The target is a winged helix-turn-helix transcriptional regulator from Bacteroides, possibly a single domain of it.

Target sequence: MFTVIFKRGISIKNDTVNDTVNSKEQEVLNIIKQYPGLNSSKIAGLIGKSVPTAKRYLNSLVKLGLIEFRGAQKTGGYYLV

Starting nanobody, numbered sequentially along the chain: QVKLEESGGGLVQAGGSLRLSCAASGRTSSIFFIGWFRQTPGKERELVAAIILDDDRPHYADSVKGRFTISRDNAKSTVYLQMNSLKPEDTAVYYCAAWDDVYEEYYWGPGTQVTVSS

This is the structural model for those sequences.
């Protein structure tokens, strides 16, 4: 049996992502695209928000299946799926 | 503790250029980036550009890509923002900022006004 995995190309600027993410979540996606592997503290700094606020955006994007965390908590970071 | 001082703001016609400077002094050992935010009245500060201190890699907001260039001098004490092809919508107070990702704190300069007339 062969399972076909369809990997949808995600355009962070396009209609489908705009329907499901807010503007700050879009900014976070753009940062992760440019800088794979940043942790939540570094992302918080680049978006000008507190770390807890950045974590809320990141958790929302993980639940949507758009990003994932890779590696150990202190040395890992976020990547696009 | 890092201290930041901006200079280079002013009035310029649309299509013109300005170069902002940010002199950084003090400790930078836990600073992840130095960069520029901008703010118009009644709006939140927004990132314009950042330079990652570990490798001098630049990061830009989409609205300024291709027009602005962030760089750092050889002595690592001054960060520059070269602003080309300026538009009226670039009018704002520009703040140099440093992010300490160990203490999770910003350090801000006092700001410099940039005004782009049509």

None of these binders has been made or assayed; all structures and effects on binding are computed.

The first mutant changes the binder's phenylalanine 33 to methionine and arginine 57 to leucine. By the model's reckoning, it is a much weaker binder than the starting design, which remains the incumbent. Phe33, in CDR1, lies against Gly45 and Leu46 of a target helix, while Arg57, in CDR2, rests on the target's loop residue Tyr35. The mutant cannot be placed reliably on the target. Trading a flat ring for a flexible chain may loosen the fit, but either mutation could be responsible.

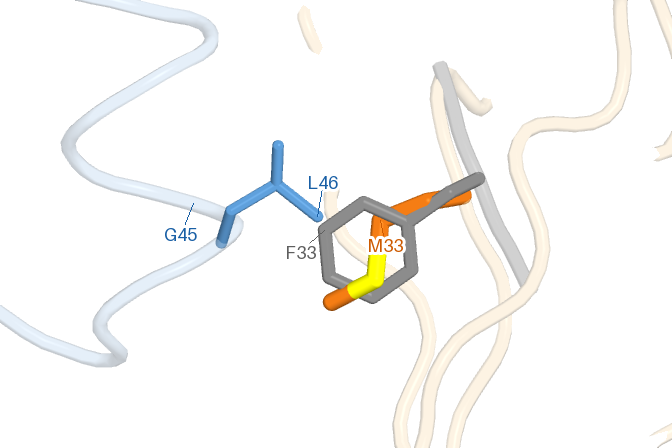
Phenylalanine 33 to methionine beside the target's Gly45 and Leu46, with the old side chain gray, the new one orange and target residues blue. Each close-up shows one of several predicted models, with close polar atoms joined by dashes; only those that persist from model to model count as bonds in the text.

Next comes histidine 59 to phenylalanine, in CDR2. As far as predicted binding goes, the mutation is beneficial, and this mutant becomes the incumbent. His59 hydrogen-bonds to the target's Gln34 and touches Tyr35. Phe59 gives up that bond, keeps a backbone hydrogen bond to Tyr35, and spreads across Asn30, Ile31, Gln34 and Tyr35. Broader nonpolar contact appears to be worth more than the polar link. In the binder's framework, Phe37 now reaches the target's Ile47 and Arg45 makes a backbone hydrogen bond with its Lys24, although Glu46 comes near the like-charged target residue Glu27.

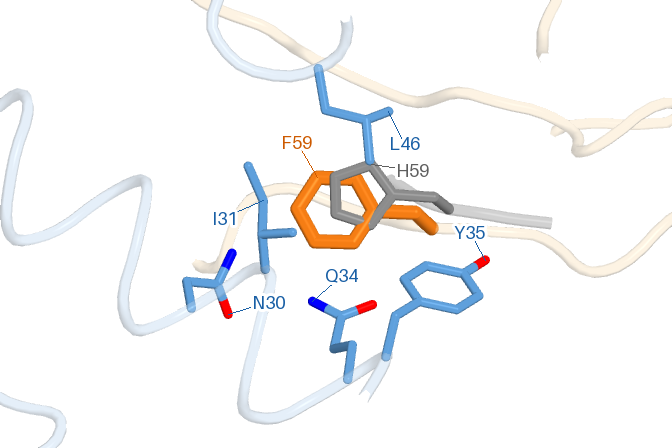
Histidine 59 to phenylalanine, with the target's Asn30, Ile31, Gln34, Tyr35 and Leu46.

Changing phenylalanine 32 to aspartate and glutamate 104 to leucine yields a binder predicted to grip the target far less firmly than the incumbent. Phe32, in CDR1, covers the target's Lys42 and Leu46; Glu104, in CDR3, hydrogen-bonds to Ser41 and touches Val51. No dependable bound arrangement emerges for the mutant, which is dropped. A carboxylate is a poor neighbor for Leu46, and leucine cannot keep the side-chain hydrogen bond, so both mutations are suspects.

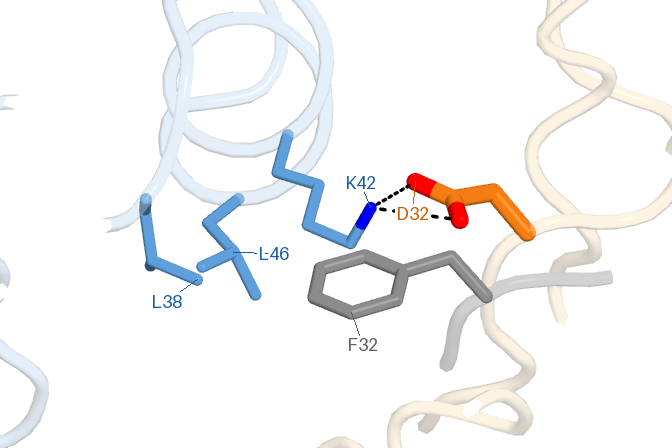
Phenylalanine 32 to aspartate, with the target's Leu38, Lys42 and Leu46.

The mutant with tyrosine 106 to arginine, in CDR3, is predicted to bind more avidly than the incumbent, and replaces it. Tyr106 hydrogen-bonds to the target backbone at Ala44, Gly45, Gly48 and Lys49, where a helix gives way to a loop. Arg106 keeps these bonds except the one to Gly48, and still leans on Gly48 but no longer on Gly45. The contacts alone do not explain the gain. A positive side chain may suit the carbonyl oxygens exposed at the end of a helix.

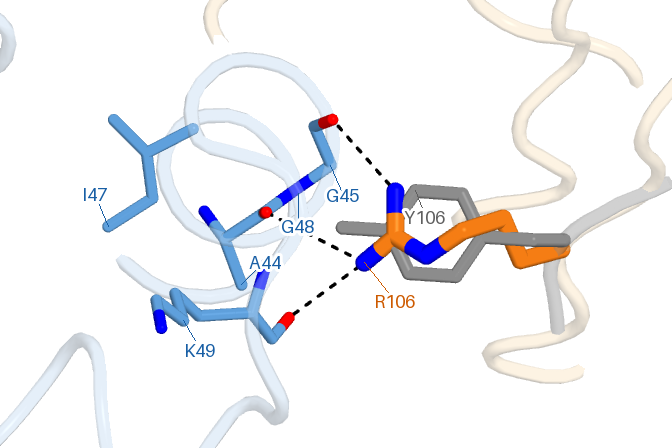
Tyrosine 106 to arginine, with the target's Ala44, Gly45, Ile47, Gly48 and Lys49.

Under phenylalanine 32 to threonine, computed affinity falls steeply, and the incumbent stands. Here the Phe32 ring spans the target's Leu38, Lys42 and Leu46, whereas Thr32 reaches only Lys42. The binder's Arg106 also loses its hydrogen bond to the target's Gly45. New contacts elsewhere, including a hydrogen bond from the binder's Asp55 to Tyr35, do not compensate. Threonine seems too short and polar to cover the leucines.

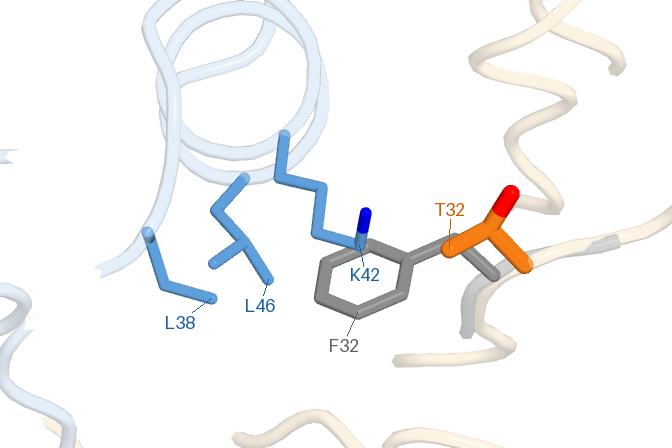
Phenylalanine 32 to threonine, with the target's Leu38, Lys42 and Leu46.

Another mutant combines phenylalanine 32 to methionine with tryptophan 99 to valine. The model rates it a far weaker binder than the incumbent, so it is set aside. Trp99, in CDR3, lies over the target's Gly45 and hydrogen-bonds to the backbone of Ser41. Valine has neither the broad face nor the ring NH for this, and methionine replaces the ring that covers Leu38, Lys42 and Leu46. The mutant's position on the target is uncertain, and the two effects cannot be separated.

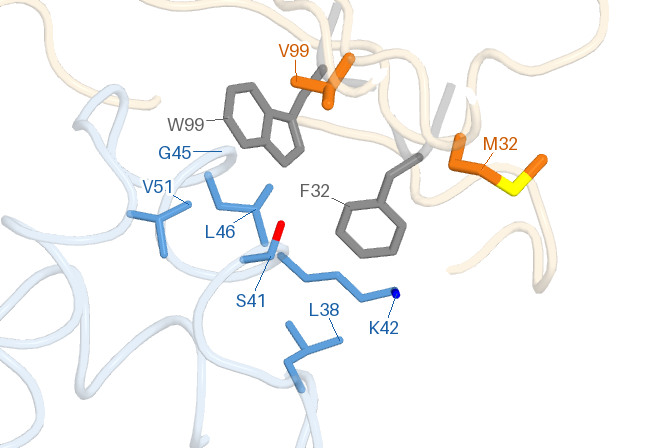
Tryptophan 99 to valine and phenylalanine 32 to methionine, laid onto the earlier design's pose, with the target's Leu38, Ser41, Lys42, Gly45, Leu46 and Val51.

Phenylalanine 32 to histidine is predicted to be highly detrimental to binding, and is not kept. Like threonine, His32 retains contact with the target's Lys42 while losing Leu38 and Leu46. Aromatic character alone is evidently insufficient: the smaller, more polar imidazole probably makes a poor cover for this hydrophobic patch.

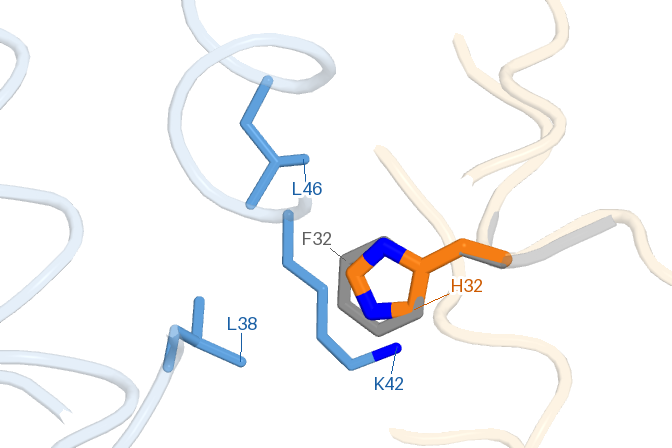
Phenylalanine 32 to histidine, with the target's Leu38, Lys42 and Leu46.

Aspartate 55 to asparagine, in CDR2, gives a binder expected to grip just as firmly as the incumbent, which stays. Asp55 has no lasting contact with the target, and Asn55 only grazes Tyr35. The binder's Arg57 gains a hydrogen bond to the target's Gln34 backbone and Trp99 reaches Val51, while Phe59 slips off Asn30. Charge seems to matter little at this peripheral position.

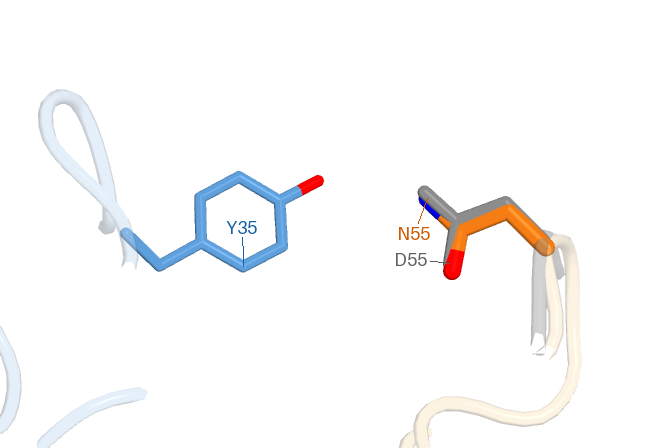
Aspartate 55 to asparagine, with the target's Tyr35.

A mutant pairing aspartate 55 to asparagine with glutamate 104 to tyrosine is predicted to bind about as well as the incumbent, and neither mutation is carried forward. Asn55 stays clear of the target, and Tyr104 touches the target's Val51 just as Glu104 does. Since Asn55 alone is neutral in the model, position 104 appears to accept an uncharged ring without profiting from it.

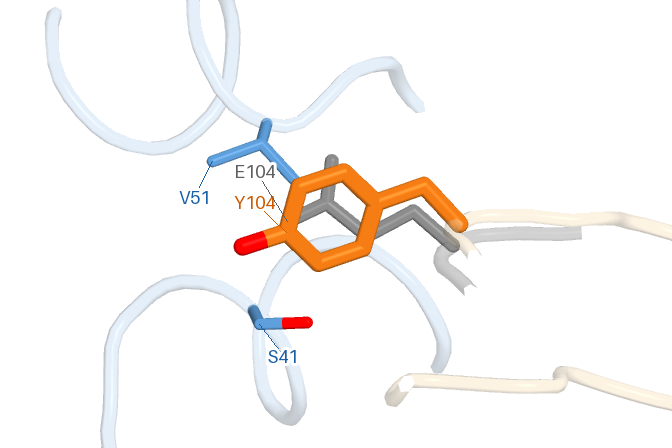
Glutamate 104 to tyrosine, with the target's Ser41 and Val51.

With isoleucine 52 to valine, in CDR2, modelled affinity holds steady, and Ile52 is retained. Both branched side chains meet the target's Tyr35, so the extra carbon of isoleucine looks dispensable. Nearby, the binder's Asp55 gains a hydrogen bond to Tyr35, and Phe59 trades the target's Asn30 for Leu46, with no evident net effect.

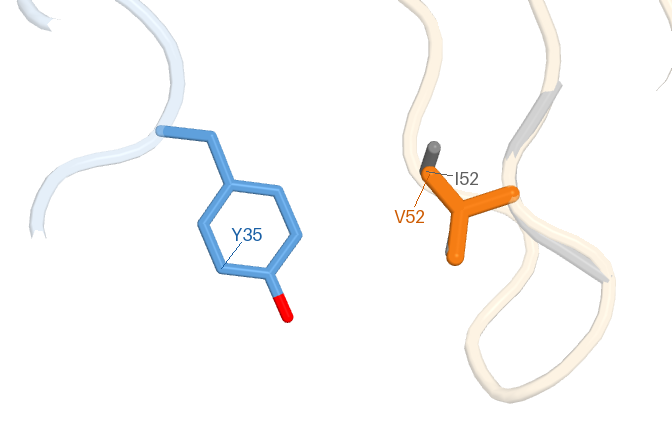
Isoleucine 52 to valine, with the target's Tyr35.

The next mutant carries phenylalanine 32 to serine and phenylalanine 33 to tyrosine. In the model it binds much more weakly than the incumbent and is discarded. The original rings together cover the target's Leu38, Lys42, Gly45 and Leu46, but the mutant has no trustworthy placement. Serine removes most of one side chain, and tyrosine adds a hydroxyl to the other. The results for Thr32 and His32 suggest serine could be enough to explain the loss, leaving the effect of Tyr33 unknown.

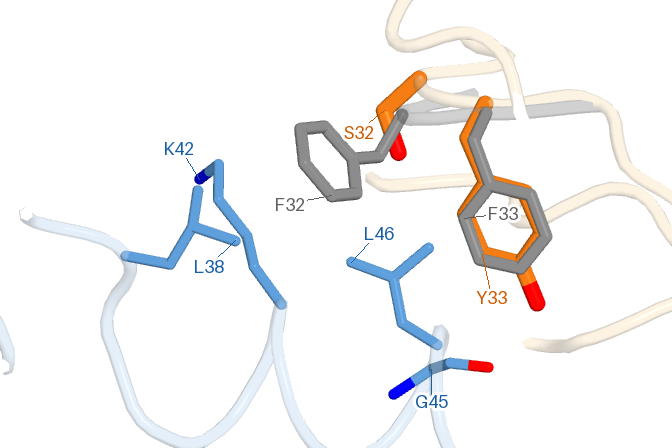
Phenylalanine 33 to tyrosine and phenylalanine 32 to serine, laid onto the earlier design's pose, with the target's Leu38, Lys42, Gly45 and Leu46.

Serine 30 to glycine together with arginine 106 to histidine is, by prediction, beneficial for binding, and both pass into the new incumbent. Position 30, in CDR1, makes no persistent target contact in either form. His106 keeps the hydrogen bond to the target's Gly45 backbone, loses those to Ala44 and Lys49, and nestles against Gly45, Gly48 and Lys49. The binder's Trp99 extends over Ser41, Ala44 and Val51, while Phe32 leaves Leu38. A compact ring may let CDR3 settle closer, or glycine may ease the shape of CDR1; neither mutation is tried alone.

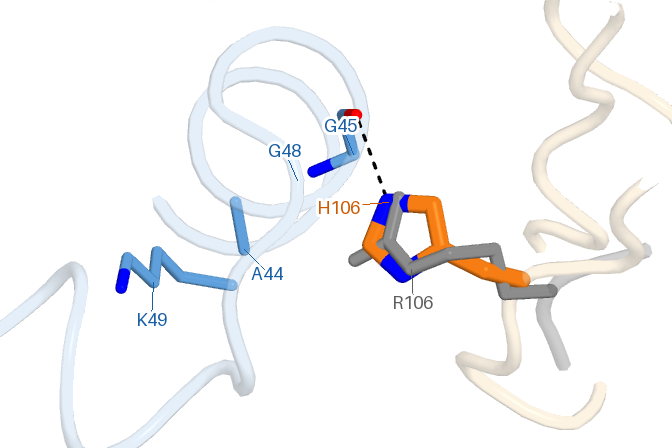
Arginine 106 to histidine, with the target's Ala44, Gly45, Gly48 and Lys49.

Phenylalanine 32 to leucine yields a binder computed to hold the target less firmly than the incumbent, so Phe32 stays. Leu32 touches the target's Lys42 but misses Leu46, and the binder's Trp99 loses both its hydrogen bond to Ser41 and its contact with Ala44. Hydrophobicity without the reach of a phenyl ring seems inadequate here.

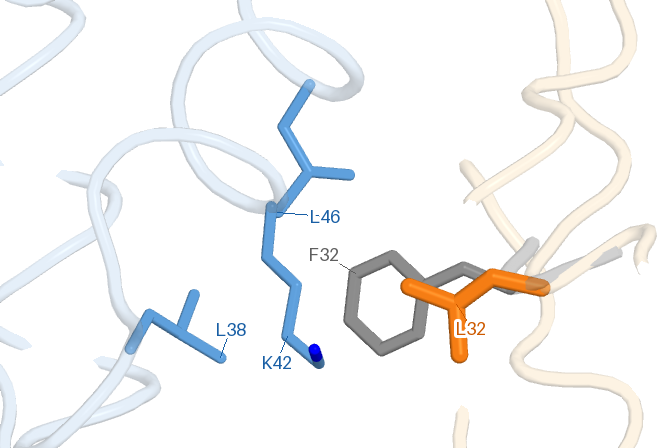
Phenylalanine 32 to leucine, with the target's Leu38, Lys42 and Leu46.

The mutant with proline 58 to alanine and aspartate 101 to glutamate should, by the model, bind about as well as the incumbent, and is not adopted. Pro58, in CDR2, has no regular target contact at this stage, and Ala58 merely brushes Gln34. Asp101, in CDR3, hydrogen-bonds to the target's Ser41 and lies against Lys42, forming a salt bridge with it. Glu101 keeps only the salt bridge, which suggests the charge pairing matters more than the exact side-chain length.

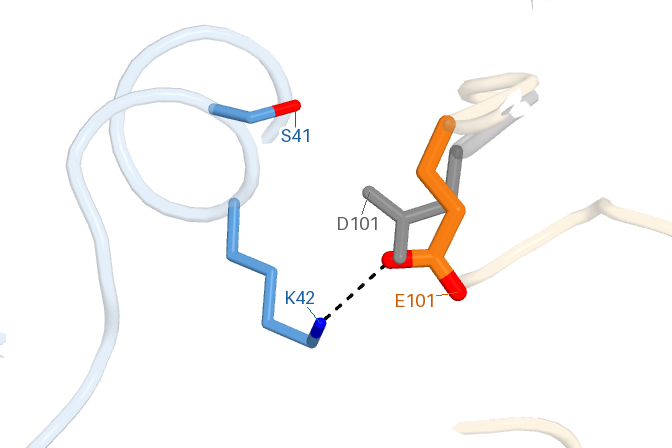
Aspartate 101 to glutamate, with the target's Ser41 and Lys42.

Under phenylalanine 33 to isoleucine, predicted affinity goes down, and the incumbent is unchanged. Ile33 preserves contact with the target's Gly45 and Leu46 and even adds Lys42. However, the binder's Phe32 comes off Leu46, and Asp101 sits less snugly against Lys42. A branched side chain may fill this space in a way that unsettles its neighbors.

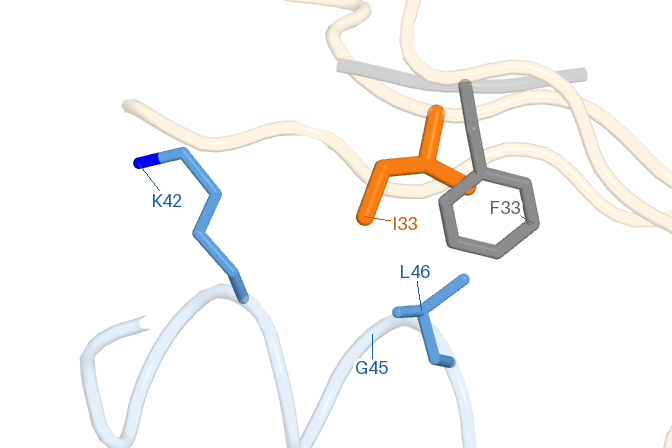
Phenylalanine 33 to isoleucine, with the target's Lys42, Gly45 and Leu46.

The following mutant changes phenylalanine 33 to leucine. By the model's reckoning it is a weaker binder than the incumbent, and it is dropped. Leu33 touches the target's Gly45 and Leu46 as the ring does, yet Phe32 again loses Leu46. The shared pattern suggests that Phe33 both lies flat over the glycine and helps position Phe32.

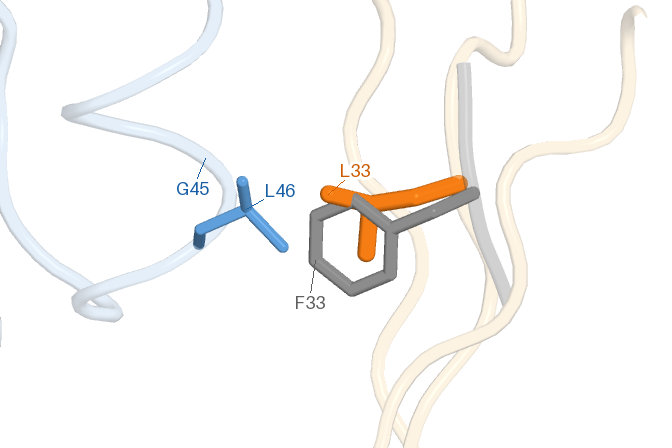
Phenylalanine 33 to leucine, with the target's Gly45 and Leu46.

Phenylalanine 32 to lysine, combined with proline 58 to arginine, is expected to be detrimental to binding, and neither is kept. Lys32 makes no sustained contact with the target, and Arg58 only skims Gln34. The binder's Trp99 loses its hold on Ser41 and Ala44, and Asp101 fits less closely against Lys42, although framework Leu47 gains the target's Ile31. Lys32 is the likelier cause, since it abandons Leu46 and brings positive charge near Lys42, but Arg58 may contribute.

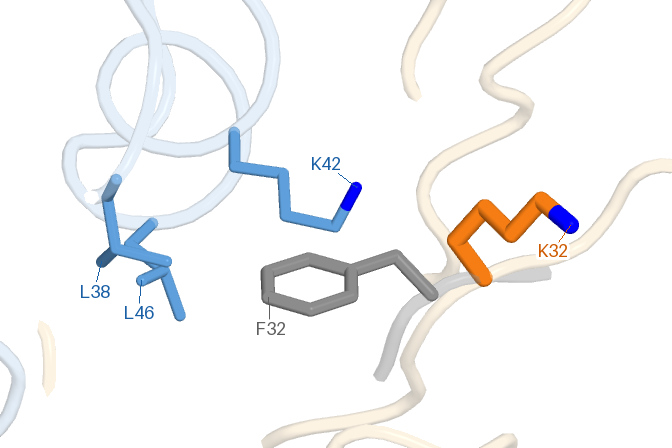
Phenylalanine 32 to lysine, with the target's Leu38, Lys42 and Leu46.

Arginine 57 to lysine produces a binder predicted to grip as firmly as the incumbent, which keeps Arg57. Both residues hydrogen-bond to the target's Gln34 backbone and lie along Tyr35. A long chain ending in a hydrogen-bond donor appears to serve in either form.

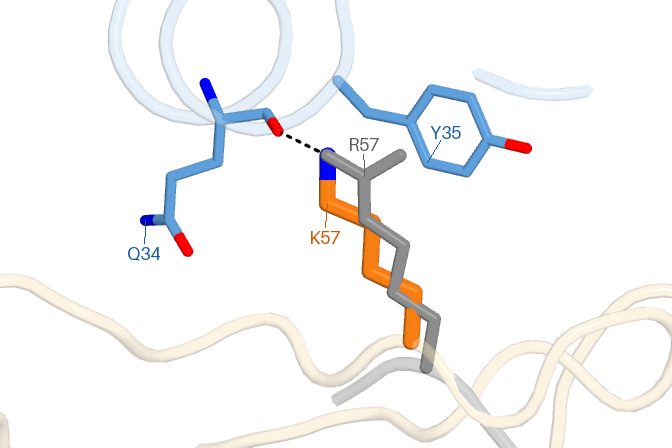
Arginine 57 to lysine, with the target's Gln34 and Tyr35.

A mutant with phenylalanine 33 to leucine and phenylalanine 59 to alanine is expected to bind less avidly than the incumbent, and is not carried forward. Leu33 still meets the target's Gly45 and Leu46, but Ala59 touches only Tyr35, giving up Asn30, Ile31 and Gln34. The binder's Leu47 shifts from the target's Leu46 to Ile31, Phe32 loses Leu46, and Asp101 loosens against Lys42. Because Leu33 alone already lowers predicted binding, the cost of Ala59 is unclear.

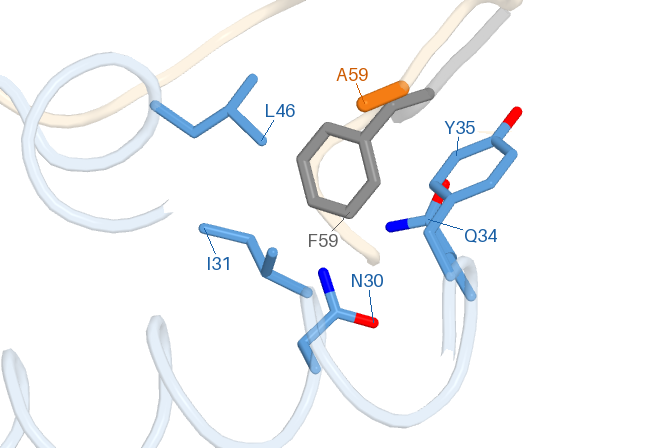
Phenylalanine 59 to alanine, with the target's Asn30, Ile31, Gln34, Tyr35 and Leu46.

The best design overall carries serine 30 to glycine, histidine 59 to phenylalanine and tyrosine 106 to histidine, the last by way of arginine. It is predicted to bind far better than the starting nanobody, with a confidently modelled interface.

Final sequence: QVKLEESGGGLVQAGGSLRLSCAASGRTSGIFFIGWFRQTPGKERELVAAIILDDDRPFYADSVKGRFTISRDNAKSTVYLQMNSLKPEDTAVYYCAAWDDVYEEHYWGPGTQVTVSS

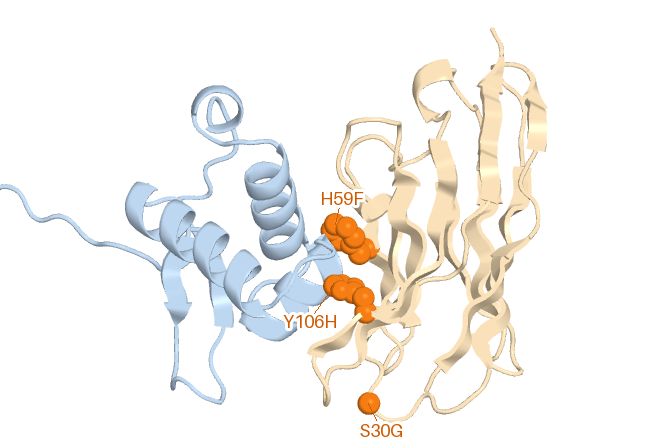
The final complex, with the target pale blue, the binder pale orange and side chains that differ from the start as orange spheres.

The predictions favor a binder that lays large, flat side chains over the target helix running from Ser41 to Ile47. Phenylalanine is preferred at binder positions 32 and 33, around the target's Lys42, Gly45 and Leu46. Trp99 covers the adjoining surface, though its contribution is never isolated. Phenylalanine at 59 suits the target's Asn30, Ile31 and Gln34 better than histidine. At 106, the model favors a donor that reaches the backbone at the helix end: arginine over tyrosine, and histidine, accompanied by Gly30, over arginine.

Around this core, the favored design keeps an acid at 101 facing the target's Lys42, and a salt bridge from framework Glu44 to the target's Lys49 that no mutation probes. There is latitude for isoleucine or valine at 52, arginine or lysine at 57, and modest variation at 55, 58 and 104. The predictions argue most strongly against small or polar residues at 32, and also against branched aliphatic replacements for either CDR1 phenylalanine, all of which, when tried alone, cost position 32 its contact with the target's Leu46.